Side-chain replacements in a nanobody against proline hydroxylase

The target is proline hydroxylase from Xanthomonadales: MPADLPQPTYGAEIDGKRLAVFDDLLPSAALERLTAAMYKSGFTRNEVARPDVAAFRHWACEIPGDALAQLPVWEPTRRALARFAPGRDYRPYRSYVNANFYGDMLFTHTDCLPGSDELTALWYVCTAWDHEWGGETLFFDSRNDARAVVSPRPGRLAIFNGNLTHAGRPPSRICVEPRFTLALKLQAPG

The starting nanobody, numbered sequentially along its chain: EVQLVESGGGLVQTGDSLRLSCAASGSIDGADQMAWFRQAPGKQRELVARVFMTGDKSYADFAKVRFTISRDTAKQTVYLQMSSLRPEDTAVYYCAVKLGGIDYWGQGTQVTVSS

Modelled complex:
């Protein structure tokens, strides 16, 4: 293994598909600037988890590809990817931010078409998150049983196989803050 | 919302070329990726080629030399150029688009390659 790559806080394997969670990869100042930028971003309500719930769109904001390398999340993501998939050069092809509020749902879905060799890197962007605010990401097996949970935490990163079924649960009714998640969709070399 | 319609299939002979088209009924500008899959009788559906929103392309091993995927954003259309066709390429070819978290699939177009 290359020297001093970040260690996951925990992980899981569900039906041969992997999840790893990393904490403390961003300096506090960078996380604060990123969080502030999210509040200033223009979101459109155009993202849908799957066809049969298309009536329940959620808020998203695209990050241009040429802007990604300038974001504070990029280098820590590269280092975490080197831990998660050593020797594989996964490259970003889409970056975006979801904003979810109380009552919003990210229904169960996968992030890629069948047979794709892809990873998703998902950053929880906030400066604070109370556990009573909910907003957990659930990961499911082929029988739709929840097998892993990732709670939002400031600057937390989850990396998982793009075909791993998951859902973002809504923040609880006491949460007045948006649940911002920054997603990088990454393709295997081709 | 978005409907995909494949066209350009047909009966051809070994060594021929064929271009498949996939026309979208609405905008696919924001699609994460667009792809062609195929399914031969008695076989599972398999990836042929895809193009990501970056313009990067990826191909199955059998397609790397002989097939080219492309998109025309002005026409909301995805193409598969197939050359040096072989009887083994006989299959129903399906267009797929991942847009806004949704997988859209076409109904398929038959390609038959005779000896």
């Amino acid at each position: 293994m290359p020297a001093d790559l970040p260690q996951p806080t925990y992980g899981a394997e569900i039906d041969g598909k992997r999840l790893a969670v990393f904490d403390d990869l961003l300096p506090s100042a960078a996380l604060e600037r990123l969080t502030a930028a999210m509040y200033k971003s223009g979101f459109t309500r155009n993202e849908v988890a799957r066809p049969d719930v298309a009536a329940f769109r959620h808020w998203a904001c695209e990050i241009p590809g040429d802007a990604l390398a300038q974001l504070p999340v990029w280098e820590p993501t590269r280092r975490a990817l080197a831990r998660f998939a050593p020797g594989r050069d996964y490259r970003p092809y889409r970056s975006y931010v979801n904003a979810n509020f109380y009552g919003d749902m990210l229904f169960t879905h996968t992030d890629c078409l069948p047979g794709s060799d892809e990873l998703t890197a998902l950053w929880y962007v906030c400066t604070a998150w109370d556990h009573e605010w909910g907003g957990e990401t659930l990961f499911f097996d082929s029988r739709n049983d929840a097998r892993a949970v990732v709670s939002p935490r400031p600057g937390r990163l989850a990396i998982f196989n793009g075909n791993l079924t998951h859902a973002g649960r809504p923040p609880s009714r006491i949460c007045v803050e948006p649940r911002f998640t920054l997603a990088l969709k990454l393709q295997a070399p081709g | 919302e978005v409907q995909l319609v494949e066209s350009g299939g047909g009966l051809v002979q070994t060594g021929d070329s064929l271009r498949l088209s996939c026309a979208a009924s609405g905008s696919i500008d924001g699609a994460d990726q667009m792809a062609w899959f195929r399914q031969a009788p008695g076989k599972q559906r398999e990836l042929v080629a895809r193009v990501f929103m970056t313009g990067d392309k990826s191909y199955a091993d059998f397609a790397k030399v002989r097939f080219t995927i492309s998109r025309d954003t002005a026409k909301q259309t995805v193409y598969l150029q197939m050359s040096s066709l072989r009887p083994e390429d006989t299959a129903v070819y399906y267009c797929a688009v991942k847009l806004g978290g949704i997988d859209y699939w076409g109904q398929g177009t038959q390609v038959t390659v005779s000896s």

All structures and binding effects described here are computed, and none has been checked by experiment.

1. Problem: What does M53F, in the nanobody's CDR2 loop, do to binding? Solution: The variant is predicted to bind better than the start and becomes the current lead. M53 lies against target Y93 and R94, whereas F53 rests on R94. The backbone of binder G30 gains a hydrogen bond to that same arginine, although binder Q33 loses its hydrogen bond to target Y93 and binder R50 loses its salt bridge to target E118. A flat aromatic ring is a good partner for arginine, which may help outweigh those losses.

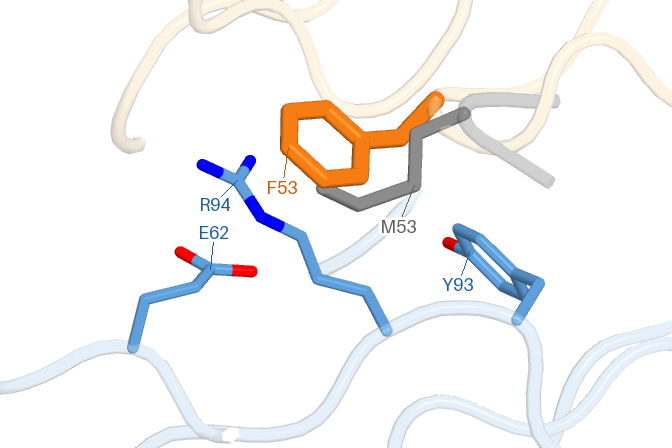
M53F beside target E62, Y93 and R94, with the old side chain in gray, the new one in orange and target residues in blue. Only one of the repeated predictions is pictured each time, with dashes for its possible hydrogen bonds; the text follows the consensus of the predictions, so the two can differ.

2. Problem: How does G30S, which adds a small side chain in CDR1, compare? Solution: Predicted affinity is about the same, so the current lead keeps G30. Glycine and serine both form a hydrogen bond to target R94 through the backbone, which probably explains why the added side chain matters so little.

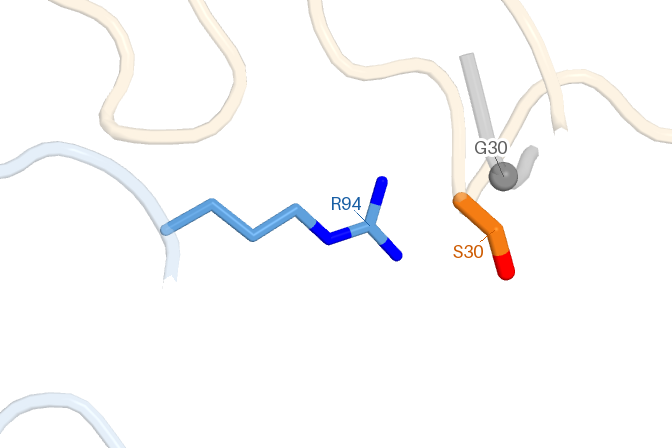
G30S next to target R94.

3. Problem: What happens when Q33E puts a negative charge in CDR1? Solution: Predicted binding is essentially unchanged, and the replacement is not kept. Q33 touches target L113 and forms a hydrogen bond with target E118. E33 still touches L113 and makes hydrogen bonds to its backbone and to target S116, while binder D32 gains packing against target K185. However, the new carboxylate sits close to the negative E118, and that repulsion may cancel the gains.

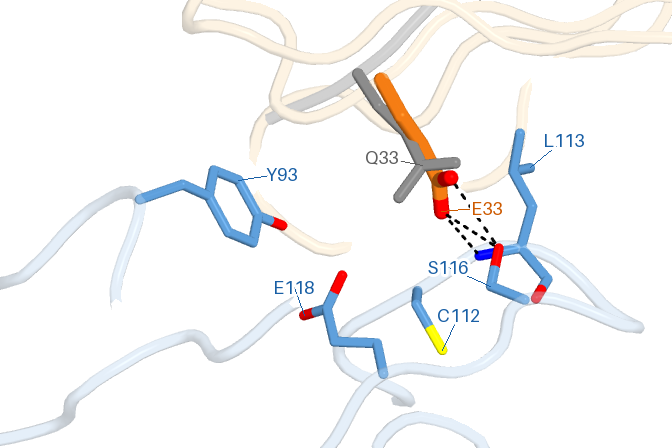
Q33E among target Y93, C112, L113, S116 and E118.

4. Problem: Does shortening a CDR3 side chain with I102V matter? Solution: The variant is predicted to bind about as well as the current lead, which retains I102. Isoleucine lies along A49, R50 and P51 of a target loop, while valine reaches only R50 and P51. Elsewhere, binder Q33 gains a hydrogen bond to target S116, and binder R50 regains its salt bridge to target E118. Either the A49 contact contributes little or these gains make up for it.

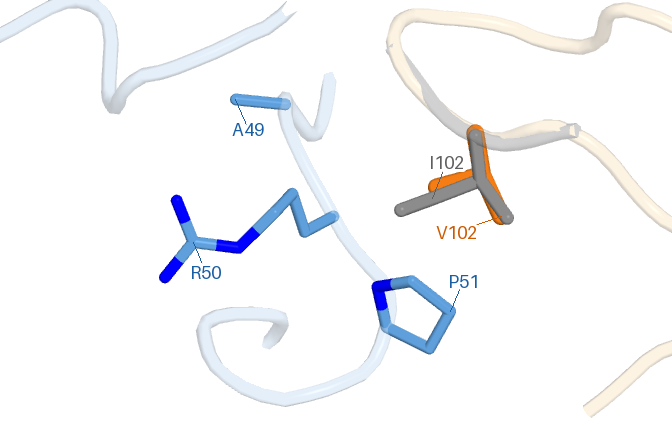
I102V alongside target A49, R50 and P51.

5. Problem: What comes of D103F, which exchanges an acid for an aromatic ring in CDR3? Solution: Predicted binding is far weaker, so D103 stays. The aspartate sits against target L113, but with phenylalanine the nanobody cannot be placed reliably on the target. Although a leucine might seem a natural neighbor for the ring, there may be too little room, or CDR3 may need aspartate to hold its shape.

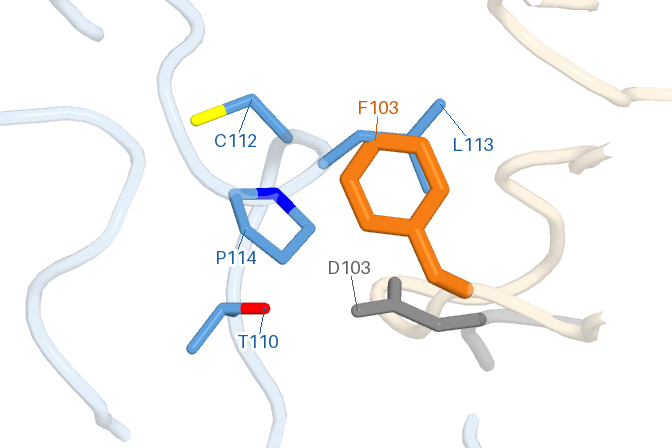
D103F laid onto the earlier design's pose, with target T110, C112, L113 and P114.

6. Problem: How does the opposite exchange, F53D, fare in CDR2? Solution: This variant is predicted to bind much worse, and the current lead keeps F53. The ring rests on target R94, whereas the aspartate variant yields no trustworthy model of the complex. Aspartate could in principle pair with arginine, yet both methionine and phenylalanine do better here. That suggests the position needs a broad nonpolar surface more than an opposite charge.

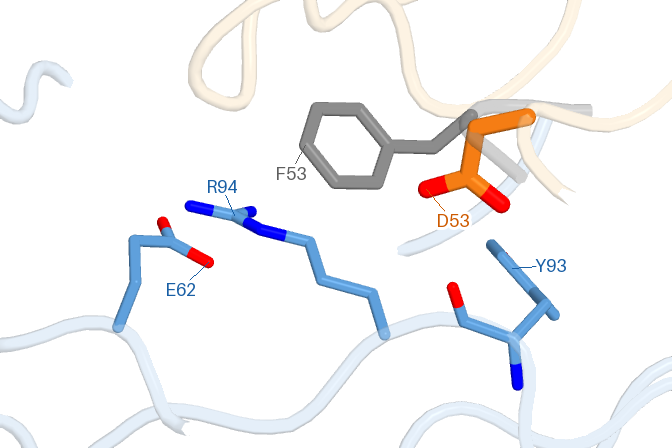
F53D near target E62, Y93 and R94.

7. Problem: What is the effect of adding a hydroxyl in CDR2 with F52Y? Solution: Predicted affinity holds level, and F52 remains. Both rings lie against target Y93 and Q187, and tyrosine also touches target E118 and forms a hydrogen bond with it. The new bond may only repay the cost of taking water away from the hydroxyl and the carboxylate.

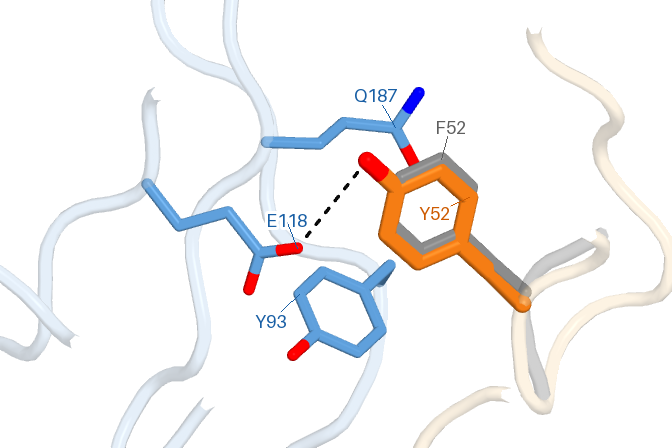
F52Y with target Y93, E118 and Q187.

8. Problem: What about a different ring at the same position, F52H? Solution: Predicted affinity is far lower, and the replacement is dropped. Phenylalanine has a defined seat against target Y93 and Q187, but no dependable binding arrangement emerges with histidine. Since tyrosine is tolerated, the likely difficulty is that histidine's ring is both smaller and more polar.

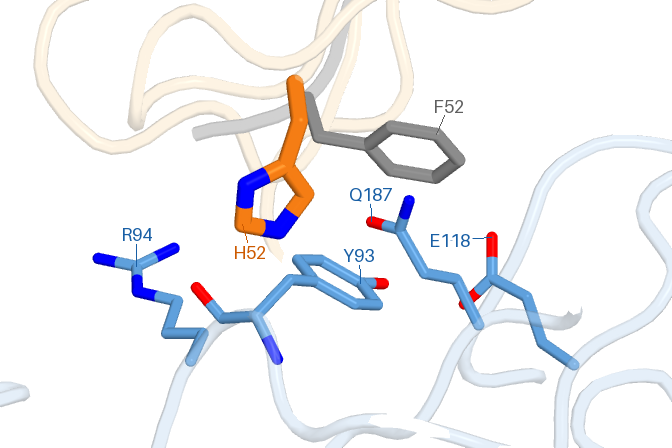
F52H laid onto the earlier design's pose, with target Y93, R94, E118 and Q187.

9. Problem: How does binding respond to Y104V, at the end of CDR3? Solution: There is no appreciable change in predicted binding, so the current lead stands. Y104 touches target P51, while valine makes no consistent contact with the target. The tyrosine contact therefore looks dispensable, perhaps because binder I102 also covers that proline.

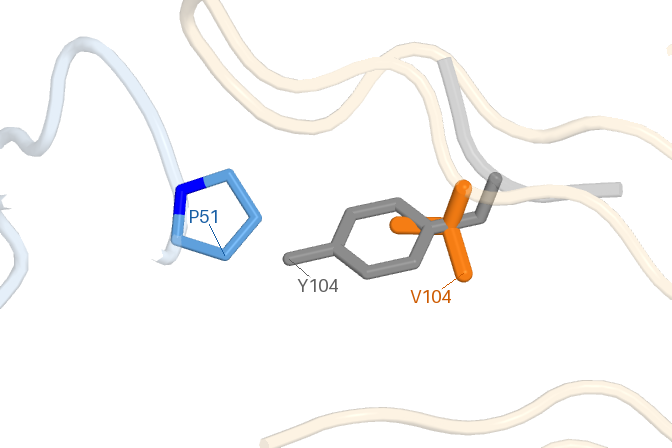
Y104V and target P51.

10. Problem: What happens when Q33V places a small nonpolar side chain in CDR1? Solution: Predicted binding is stronger, and this variant, which also carries M53F, becomes the current lead. Valine gives up glutamine's hydrogen bond to target E118 but touches target Y93 as well as L113. Binder R50 now forms salt bridges with target D117 and E118, though it loses its packing against S116, and binder F52 gains contact with E118. The benefit plausibly comes from a better hydrophobic fit together with these adjustments by neighboring residues.

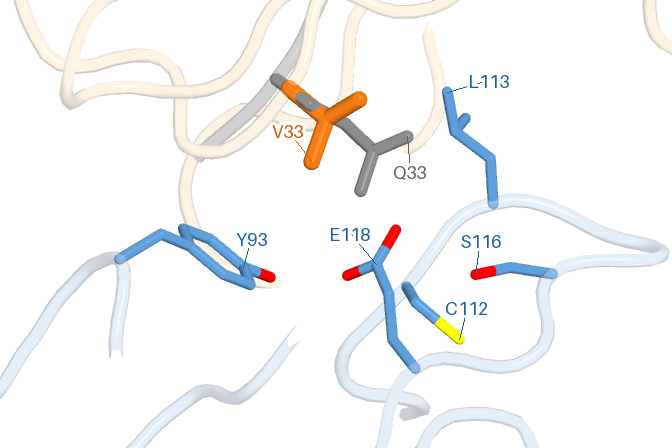
Q33V among target Y93, C112, L113, S116 and E118.

11. Problem: How does F52H behave with V33 in place? Solution: Once again it is predicted to bind far worse, and F52 is retained. In the current lead, phenylalanine contacts target Y93, E118 and Q187, while the histidine variant's position on the target is too uncertain to interpret. Seeing this with either glutamine or valine at binder position 33 suggests that the difficulty lies with histidine itself.

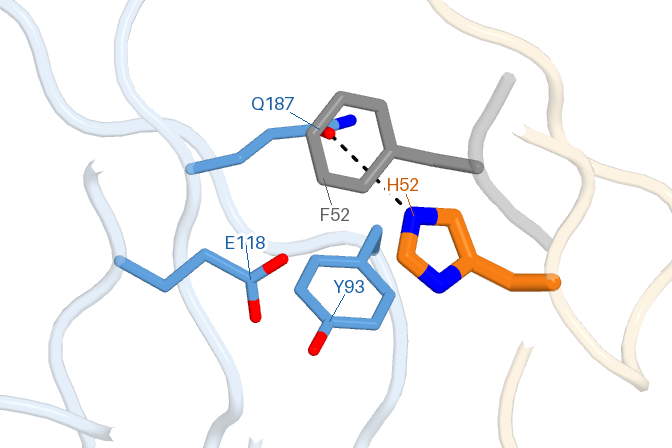
F52H beside target Y93, E118 and Q187.

12. Problem: What does a small polar side chain do in CDR1, with V33S? Solution: Predicted affinity is much lower, so V33 stays. Valine spans target Y93 and L113, whereas serine only grazes L113. Binder R50 also loses its salt bridge to target D117, although binder F37 picks up a contact with target P114. Serine seems to offer neither the nonpolar bulk of valine nor the reach that lets glutamine and glutamate pack and form hydrogen bonds here.

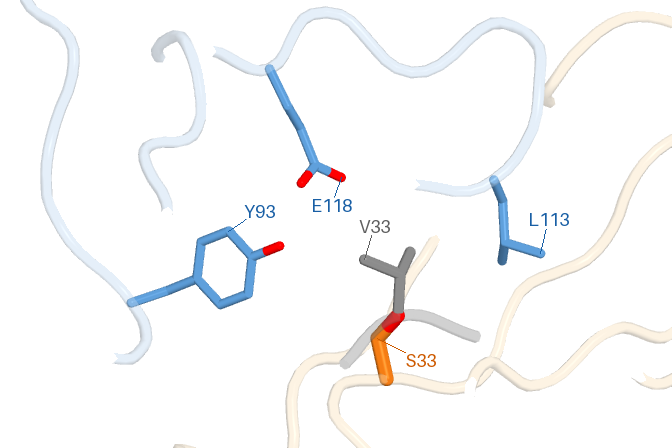
V33S with target Y93, L113 and E118.

13. Problem: What follows from D32P, one position earlier in CDR1? Solution: The variant is predicted to bind far worse and is set aside. D32 forms salt bridges with R94 and K185 on the target's strands, and with proline there is no convincing model of the bound state. Proline removes the negative charge and also restricts the loop's backbone. Either could be responsible, and this trial cannot separate them.

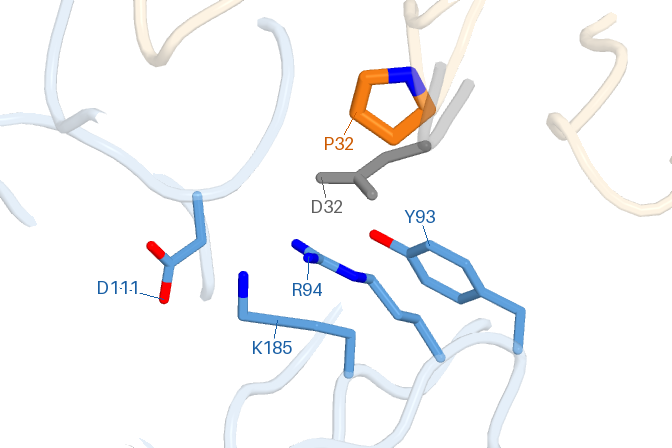
D32P near target Y93, R94, D111 and K185.

14. Problem: How does a branched aliphatic side chain compare with a ring in CDR2, in F52L? Solution: Predicted binding is weaker, though the drop is smaller than with histidine, and the current lead is unchanged. Leucine still touches target Y93 and Q187 but no longer reaches E118, and binder R50 loses its salt bridge to target D117. Nonpolar character appears to do part of the job, with the broad ring of phenylalanine or tyrosine filling the site more completely.

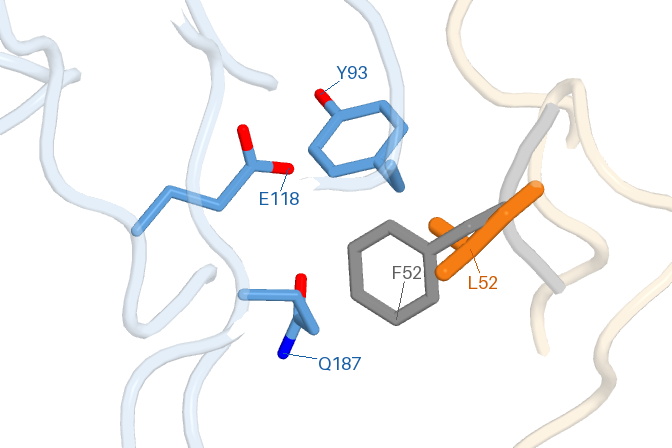
F52L alongside target Y93, E118 and Q187.

15. Problem: What does exchanging one polar CDR2 side chain for another do, in T54N? Solution: Predicted affinity is higher, and the variant becomes the current lead. Threonine and asparagine both lie against target Y93, so the contacts do not explain the improvement.

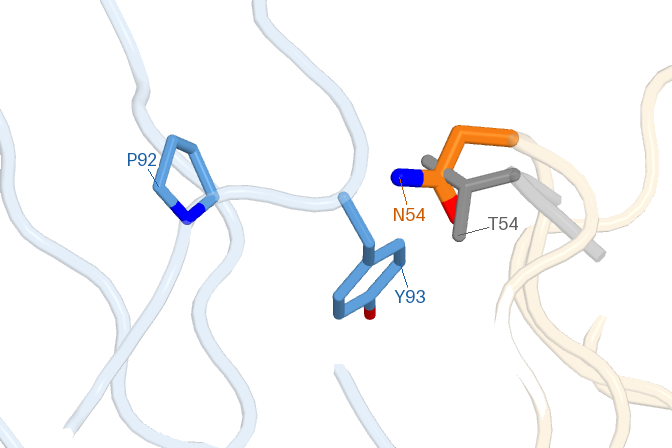
T54N next to target P92 and Y93.

The best design of the series combines Q33V, M53F and T54N. It is predicted to bind far better than the start, and its interface is modeled with confidence.

Its sequence is: EVQLVESGGGLVQTGDSLRLSCAASGSIDGADVMAWFRQAPGKQRELVARVFFNGDKSYADFAKVRFTISRDTAKQTVYLQMSSLRPEDTAVYYCAVKLGGIDYWGQGTQVTVSS

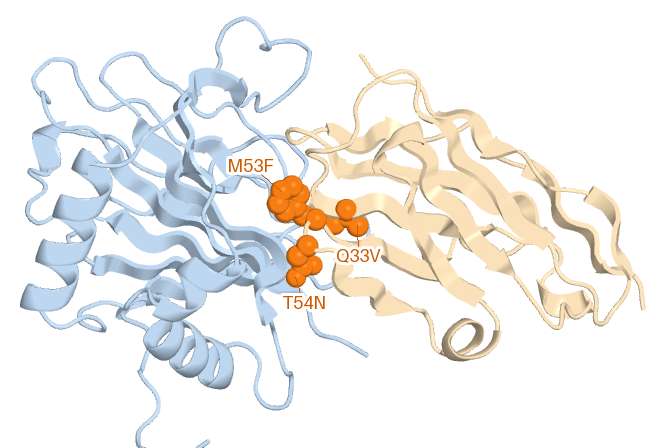
The whole final complex, with the target in pale blue, the binder in pale orange and the side chains changed by Q33V, M53F and T54N as orange spheres.

What does this target want from a binder? Along the target's strands, the predictions favor covering Y93 and R94. That means phenylalanine or tyrosine at binder position 52 against target Y93 and Q187, phenylalanine at 53 against target R94 and, in the final design, E62, and asparagine over threonine at 54. Binder D32 supplies a negative charge for target R94 and K185, and the backbone at binder position 30 adds a hydrogen bond to R94.

The other main surface is the target's loop from T110 to E118. Here the predictions favor a compact nonpolar valine at binder position 33, linking target L113 to Y93. Binder F37, A96, K98 and D103 also gather around L113, and binder W105 meets target P114. Binder K98 makes hydrogen bonds to target T110 and C112, while the positive binder R50 pairs with target D117 and E118. Of these supporting residues only D103 is varied, so the importance of the rest is inferred from contacts alone.

The modest replacements at binder positions 30, 102 and 104 make little predicted difference. The predictions argue against histidine or, less severely, leucine at 52, and against aspartate at 53, serine at 33, proline at 32 and phenylalanine at 103. Overall, they favor close packing around target Y93, R94 and L113, with the flanking salt bridges intact.